Biochemist: The target is an ArsR family transcriptional regulator, with this sequence: MIAIQPRSAKHLVLSRLSDEPQTTASVLSRVQAQQVAALQAVPMSEDLLLRHLRVLMAAGYADSPEDDHWRLTDVGEIALEGLGIWRARRAGAVDVRLSLAGAP

The starting binder is a nanobody: DVQLVESGGGLVQAGGSLGLSCAASGTSISIADMGWYRQAPGKQREMVATSLSGGNSVYADSAKGRFTISRDNAKNTVYLQMNSLKPEDTAVYYCNYLYDRRGYGSEDYWGQGTQVTVSS

Computed backbone of the complex, before any changes:
């Protein structure tokens, strides 16, 4: 099984795929939403997303059942389970800012 | 200050072999995903092979069984051995350095490319 670095951009991309095929635009939106939630300042570009997706497909973790669509494979699901939850950095360093955004 | 310099391109007959090199300076390749991409005239650039920083390699379907990516950390160099070449392998081949710091892909460098021409 090809090793994906935990907490990498490839891990992030993999974590946003599902067994239902999604367009590149949909995957990009889901990746960027997770980046915002993790307070990452620079959103992933479509070009970089596509490069990650092509590597994931070559590794067997994703496939493309029709043009511009991407789907998590069974092998990719197993790999994702082994990686755990994607986190950009010290998430345990407190959701205080998110809590404060929801509070006064 | 990061530079990637590809070499080894040239003219080769169909069925032949060619080895490409990409010498990196200004950084260590050991921390990065190192890739070979290619672009034929009028086509989009496409991934050929990637050597992941974790030690594994992945290949595009068009390259599997014919091409081998490898790296030599002591020489700070990544290689692409291309066997059983076909005219459709004709392209400019680019080396890519991608270090994915904290999920941003924050260090993304490209070489200038080396031409590979496969004649029938």

How does it sit on the target?

Structural biologist: Numbering sequentially along each chain, rather than by an antibody scheme, binder D33 in CDR1 forms a salt bridge with target K10. Binder D108 in CDR3 forms another with target R51, against which framework Y37 and W110 rest. In CDR2, N56 touches target I2, and V58 meets target I2, A58 and A59. In CDR3, L98 lies against target L48, Y104 against Q40, and D100 against S8 and A9, with a hydrogen bond to the A9 backbone. All these structures are models, and every effect on binding is predicted from them rather than measured.

Biochemist: With that as the reference, what does Y59W+Y104H do?

Structural biologist: Predicted binding is about the same. Either ring at CDR2 position 59 only grazes target A58, while binder residue 104 trades target Q40 for V42. The pose shifts, and binder D100 hydrogen-bonds to target H52 instead of A9, so gains and losses may cancel. Neither substitution is kept.

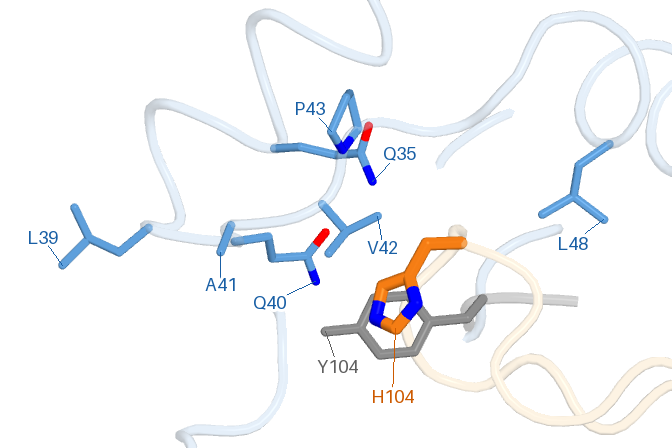
Y104H with target Q40 and V42; in close-ups, the old side chain is gray, the new one orange and target residues blue. Only one of the repeated predictions is pictured each time, with dashes for its possible hydrogen bonds; the description keeps to bonds found in a majority of the models.

Biochemist: What about D108Q?

Structural biologist: It is predicted to bind far worse. Glutamine remains polar but lacks the negative charge that pairs with target R51, and no reliable pose emerges. That suggests the salt bridge is an anchor.

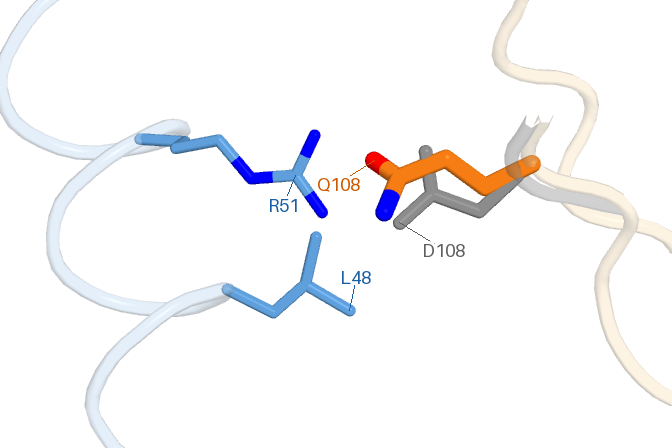
D108Q overlaid on the reference pose, with target L48 and R51.

Biochemist: And N56F+D100V?

Structural biologist: This variant underperforms badly in silico. Phenylalanine adds bulk beside target I2, and valine removes a hydrogen-bonding side chain beside target S8 and A9. Either could be responsible, and the binder's placement is too uncertain to tell.

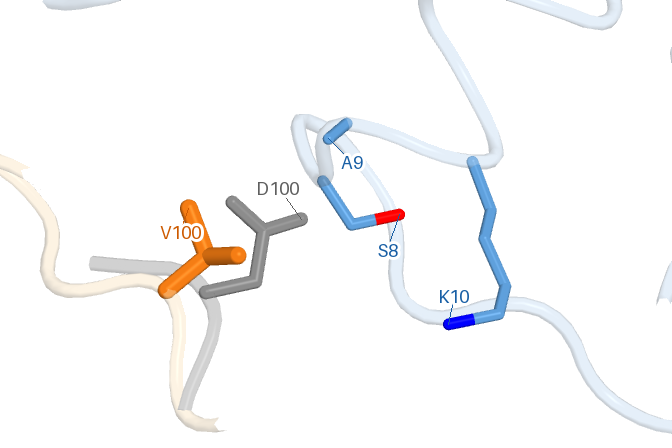
D100V overlaid on the reference pose, with target S8, A9 and K10.

Biochemist: How does L52I in CDR2 fare?

Structural biologist: Predicted binding is much weaker. The leucine only brushes target I2, A3, K10 and V55, yet its isomer leaves the binder without a dependable pose. Those light contacts don't explain the loss, though branching nearer the backbone may fit poorly here.

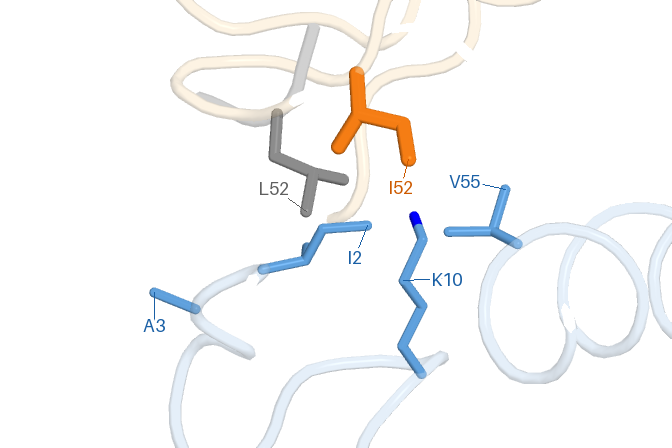
L52I with target I2, A3, K10 and V55.

Biochemist: What happens with D100E?

Structural biologist: It performs about like the reference in silico and isn't adopted. The longer acid keeps the hydrogen bond to the target A9 backbone and reaches H52 for another. The pose shifts, bringing binder T50 and V58 against target V55. Either acid seems acceptable.

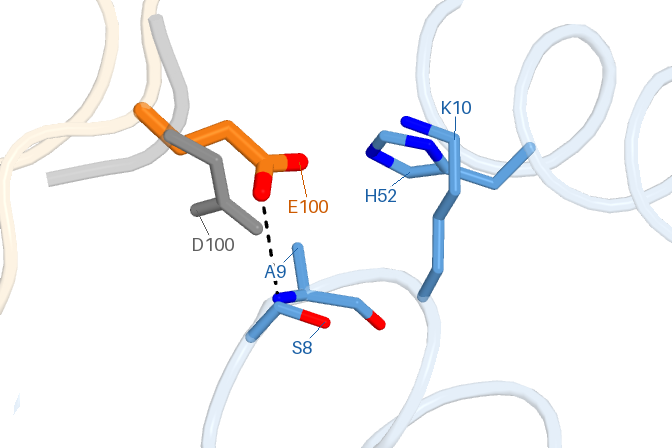
D100E with target S8, A9, K10 and H52.

Biochemist: And N96D, at the base of CDR3?

Structural biologist: It is predicted to bind worse. The asparagine hardly reaches target R51, whereas aspartate forms a salt bridge with it. Other contacts appear too, but binder Y37 loses R51 and binder D100 loses target S8. Perhaps a second acid at an already paired arginine cannot repay the cost of shedding water.

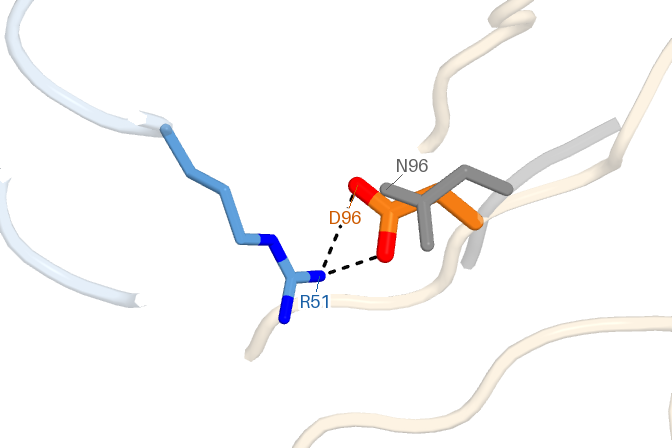
N96D with target R51.

Biochemist: What comes of D33Q+L52W?

Structural biologist: Predicted binding is far weaker, with no trustworthy pose. Glutamine removes the charge paired with target K10, while tryptophan puts a large ring near that same lysine. Both are plausible causes, and this variant cannot separate them.

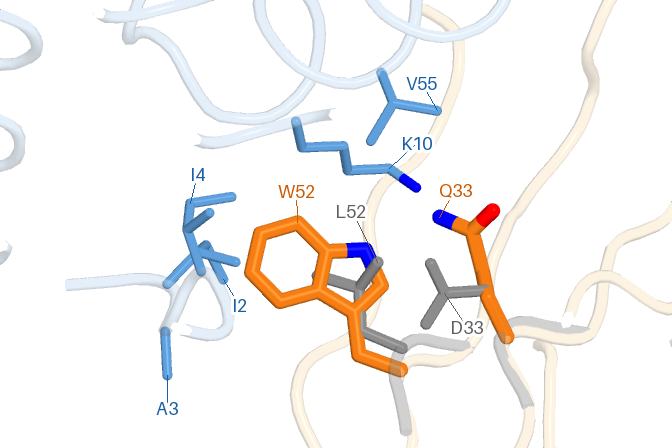
D33Q+L52W overlaid on the reference pose, with target I2, A3, K10 and V55.

Biochemist: What about S53A?

Structural biologist: Predicted binding is essentially unchanged. Neither side chain at this CDR2 position makes a consistent target contact, so the hydroxyl seems dispensable in this setting. The reference keeps serine.

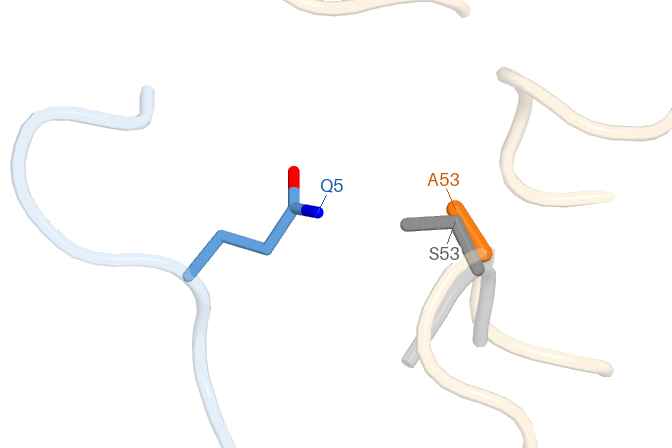
S53A with target Q5.

Biochemist: And L52R+L98N?

Structural biologist: The pair is predicted to bind much worse, and cannot be placed with confidence. Arginine would bring positive charge near target K10, and asparagine would replace a hydrophobic partner of target L48 with a polar one. Either or both may hurt.

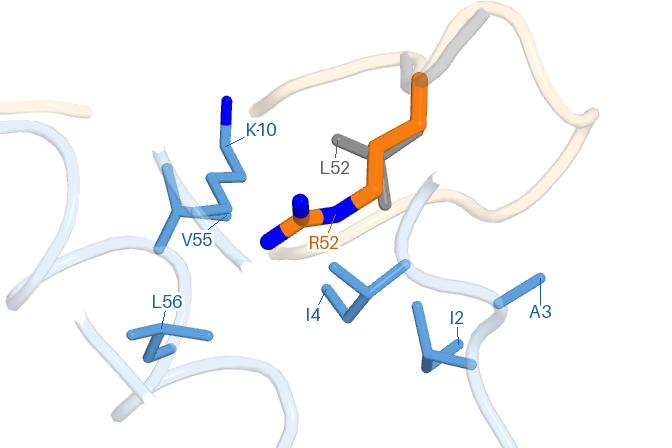
L52R overlaid on the reference pose, with target I2, A3, K10 and V55.

Biochemist: How does N56S do?

Structural biologist: It outperforms the starting design in silico and becomes the reference. Serine rests against target I2 as asparagine does, while the pose shifts and binder D100 loses its contact with target S8 and its hydrogen bond to A9. The smaller side chain may fit more easily, but the contacts don't explain the gain.

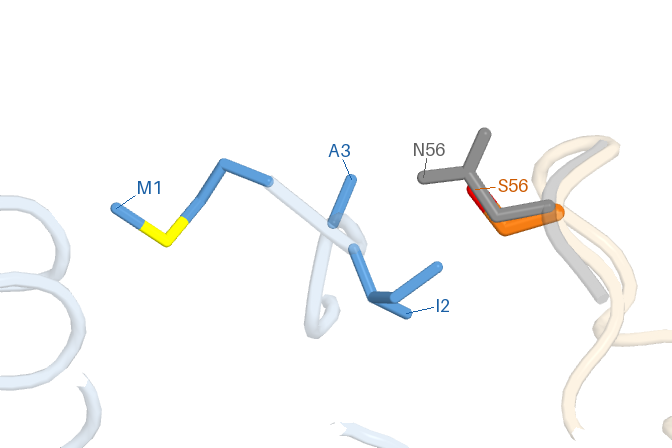
N56S with target M1, I2 and A3.

Biochemist: On that background, what does G54S+R102S do?

Structural biologist: Predicted binding is stronger, and both substitutions join the reference. In CDR2, G54 has no lasting contact, whereas S54 lies against target A3 and Q5 and hydrogen-bonds to the A3 backbone. In CDR3, R102 gives up a salt bridge to target D95 and a backbone hydrogen bond to Q35; S102 instead bonds to target Q40 through both backbone and side chain.

Binder S56 also gains a hydrogen bond to the target A3 backbone, D100 gains one to target H52, and L52 settles against target K10. Small hydroxyl side chains may let the loops approach more closely, though neither substitution can take the credit alone.

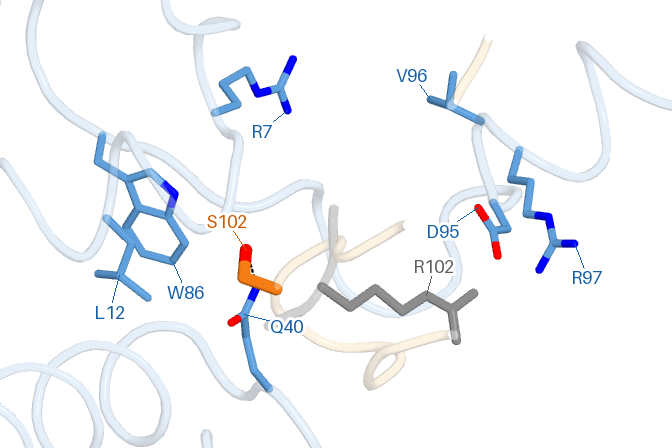
R102S with target Q40, D95 and surrounding residues.

Biochemist: What if S56N restores the original residue?

Structural biologist: That variant is predicted to bind worse. Asparagine still touches target I2 but loses the hydrogen bond to the A3 backbone, and binder S54 no longer nestles against target A3 and Q5. Serine is thus favored in both backgrounds, possibly for its size, and it stays.

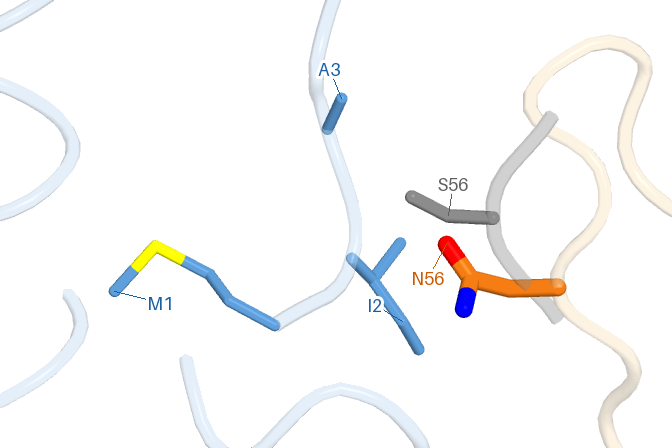
S56N with target M1, I2 and A3.

Biochemist: And D108Y?

Structural biologist: It underperforms severely in silico, with no credible pose. Tyrosine can stack on arginine but cannot replace the salt bridge to target R51. Since glutamine fares similarly, lost charge is the simplest shared explanation.

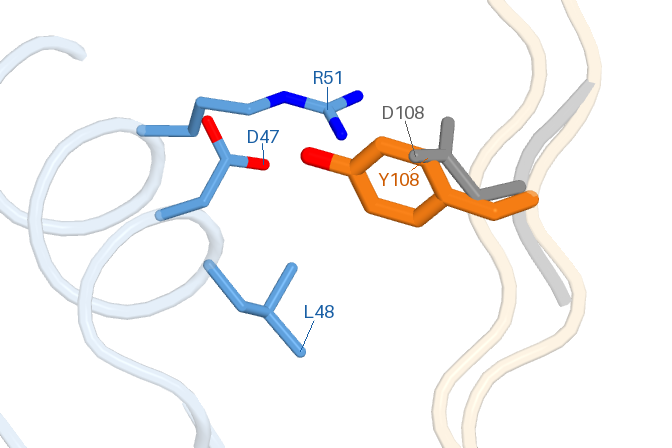
D108Y overlaid on the reference pose, with target D47, L48 and R51.

Biochemist: What does V58Y do?

Structural biologist: Predicted binding is much weaker. Valine fits against the nonpolar patch of target I2, A58 and A59, whereas tyrosine leaves the pose unresolved. The patch probably lacks room for a large ring.

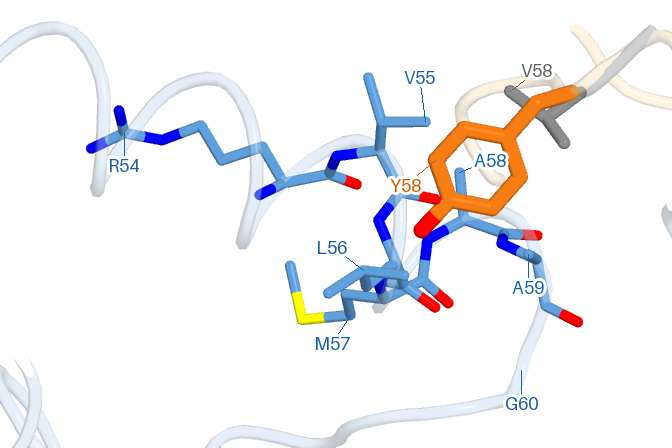
V58Y overlaid on the reference pose, with target V55, A58 and A59.

Biochemist: How about S53F+S54N?

Structural biologist: It is predicted to bind far worse. Binder S53 only skims target Q5, while phenylalanine presses against Q5 and R97. Binder N54 keeps the hydrogen bond to the target A3 backbone but loses serine's close fit with A3 and Q5. As the pose shifts, framework Y37 and M47 meet target R51 and R54, but binder L52 loses K10 and S56 loses its bond to A3. The added bulk may unseat CDR2, though neither substitution can be singled out.

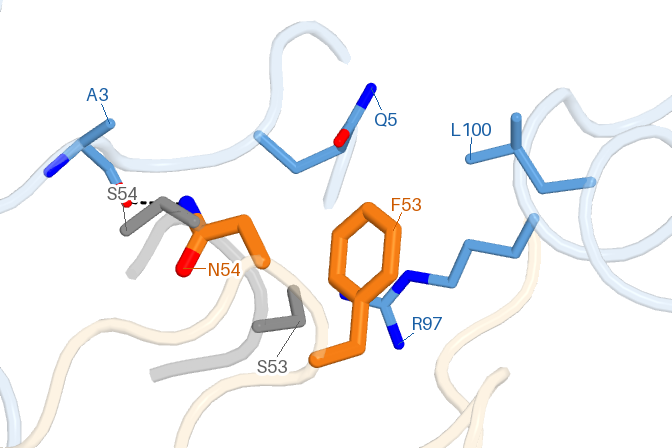
S53F+S54N with target A3, Q5 and R97.

Biochemist: And Y59H?

Structural biologist: Predicted binding holds roughly level, so the reference stands. Histidine, like tyrosine and tryptophan, scarcely reaches target A58, suggesting an edge position that tolerates different rings. Binder Y104 gains hydrogen bonds to the backbone of target R90 and A91, without evident benefit.

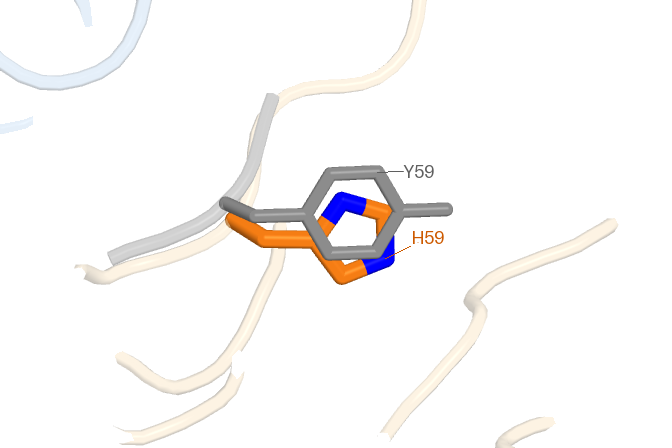
Y59H, with no target residue close enough to be drawn.

Biochemist: How does D33T+Y59R fare?

Structural biologist: Predicted binding is far weaker, and the binder finds no convincing pose. Threonine removes the charge that pairs with target K10, while arginine replaces a ring that only grazes target A58. The lost salt bridge seems the likelier cause, but the added positive charge could also contribute.

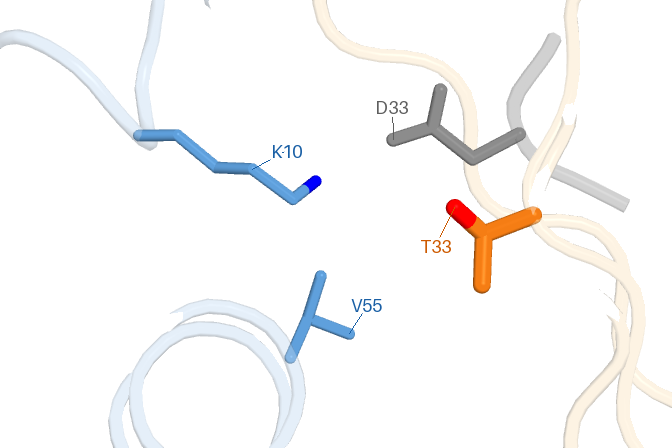
D33T with target K10 and V55.

Biochemist: What happens with G103V in CDR3?

Structural biologist: It outperforms the reference in silico and is carried forward. Glycine's backbone hydrogen bond to target Q40 gives way to valine resting against target R89 and R90, plausibly along their nonpolar stems. The pose shifts, and binder Y37 regains target R51. Binder D100 exchanges its bond to target H52 for a salt bridge with K10 and a hydrogen bond to that lysine's backbone. The gain may come from this rearrangement as well as from valine's own contacts.

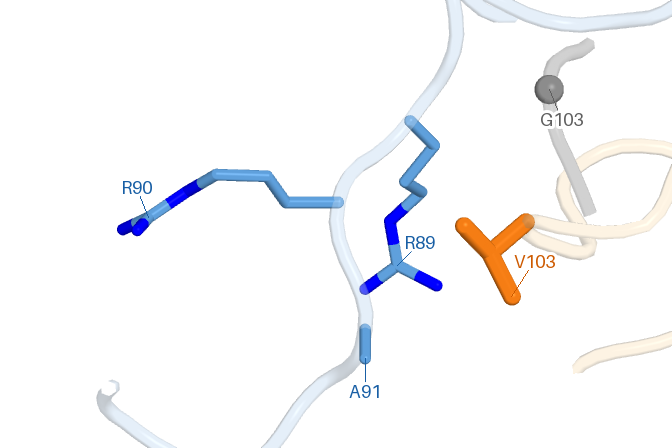
G103V with target R89, R90 and A91, the earlier binder overlaid on the new pose.

Biochemist: Which design is best overall?

Structural biologist: The one carrying G54S+N56S+R102S+G103V, which is predicted to bind far better than the start and has a confidently modeled interface. Its sequence is: DVQLVESGGGLVQAGGSLGLSCAASGTSISIADMGWYRQAPGKQREMVATSLSSGSSVYADSAKGRFTISRDNAKNTVYLQMNSLKPEDTAVYYCNYLYDRSVYGSEDYWGQGTQVTVSS

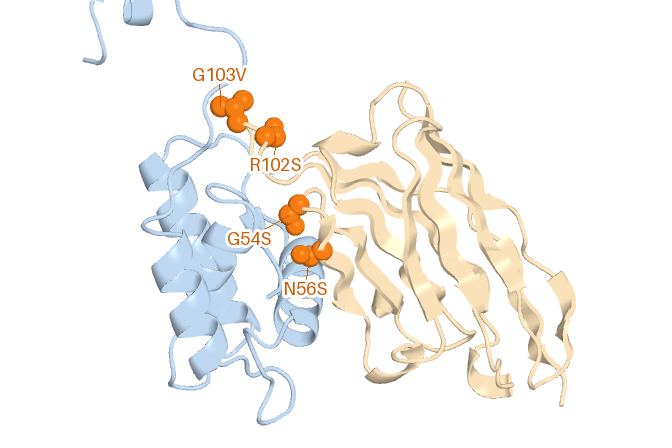
The whole final complex, with the target pale blue, the binder pale orange and side chains that differ from the start as orange spheres.

Biochemist: So what does this target want from a binder?

Structural biologist: The predictions favor acids facing its basic residues: binder D33 and D100 at target K10, and binder D108 at target R51, flanked by aromatic Y37 and W110. The case for D108 is clearest, because D33 changes only alongside other substitutions. They also favor modest aliphatic side chains: binder L52 at target K10, V58 at I2, A58 and A59, L98 at L48, and V103 at R89 and R90. Small hydrogen-bond donors suit the target's N-terminal backbone, where binder S54 and S56 both reach A3, although S54 arrives only together with S102. Binder position 59 accepts several rings.

The predictions argue against neutralizing the anchoring acids, adding an acid at binder position 96, replacing L52 even with isoleucine, or crowding CDR2 with large side chains, most clearly at position 58.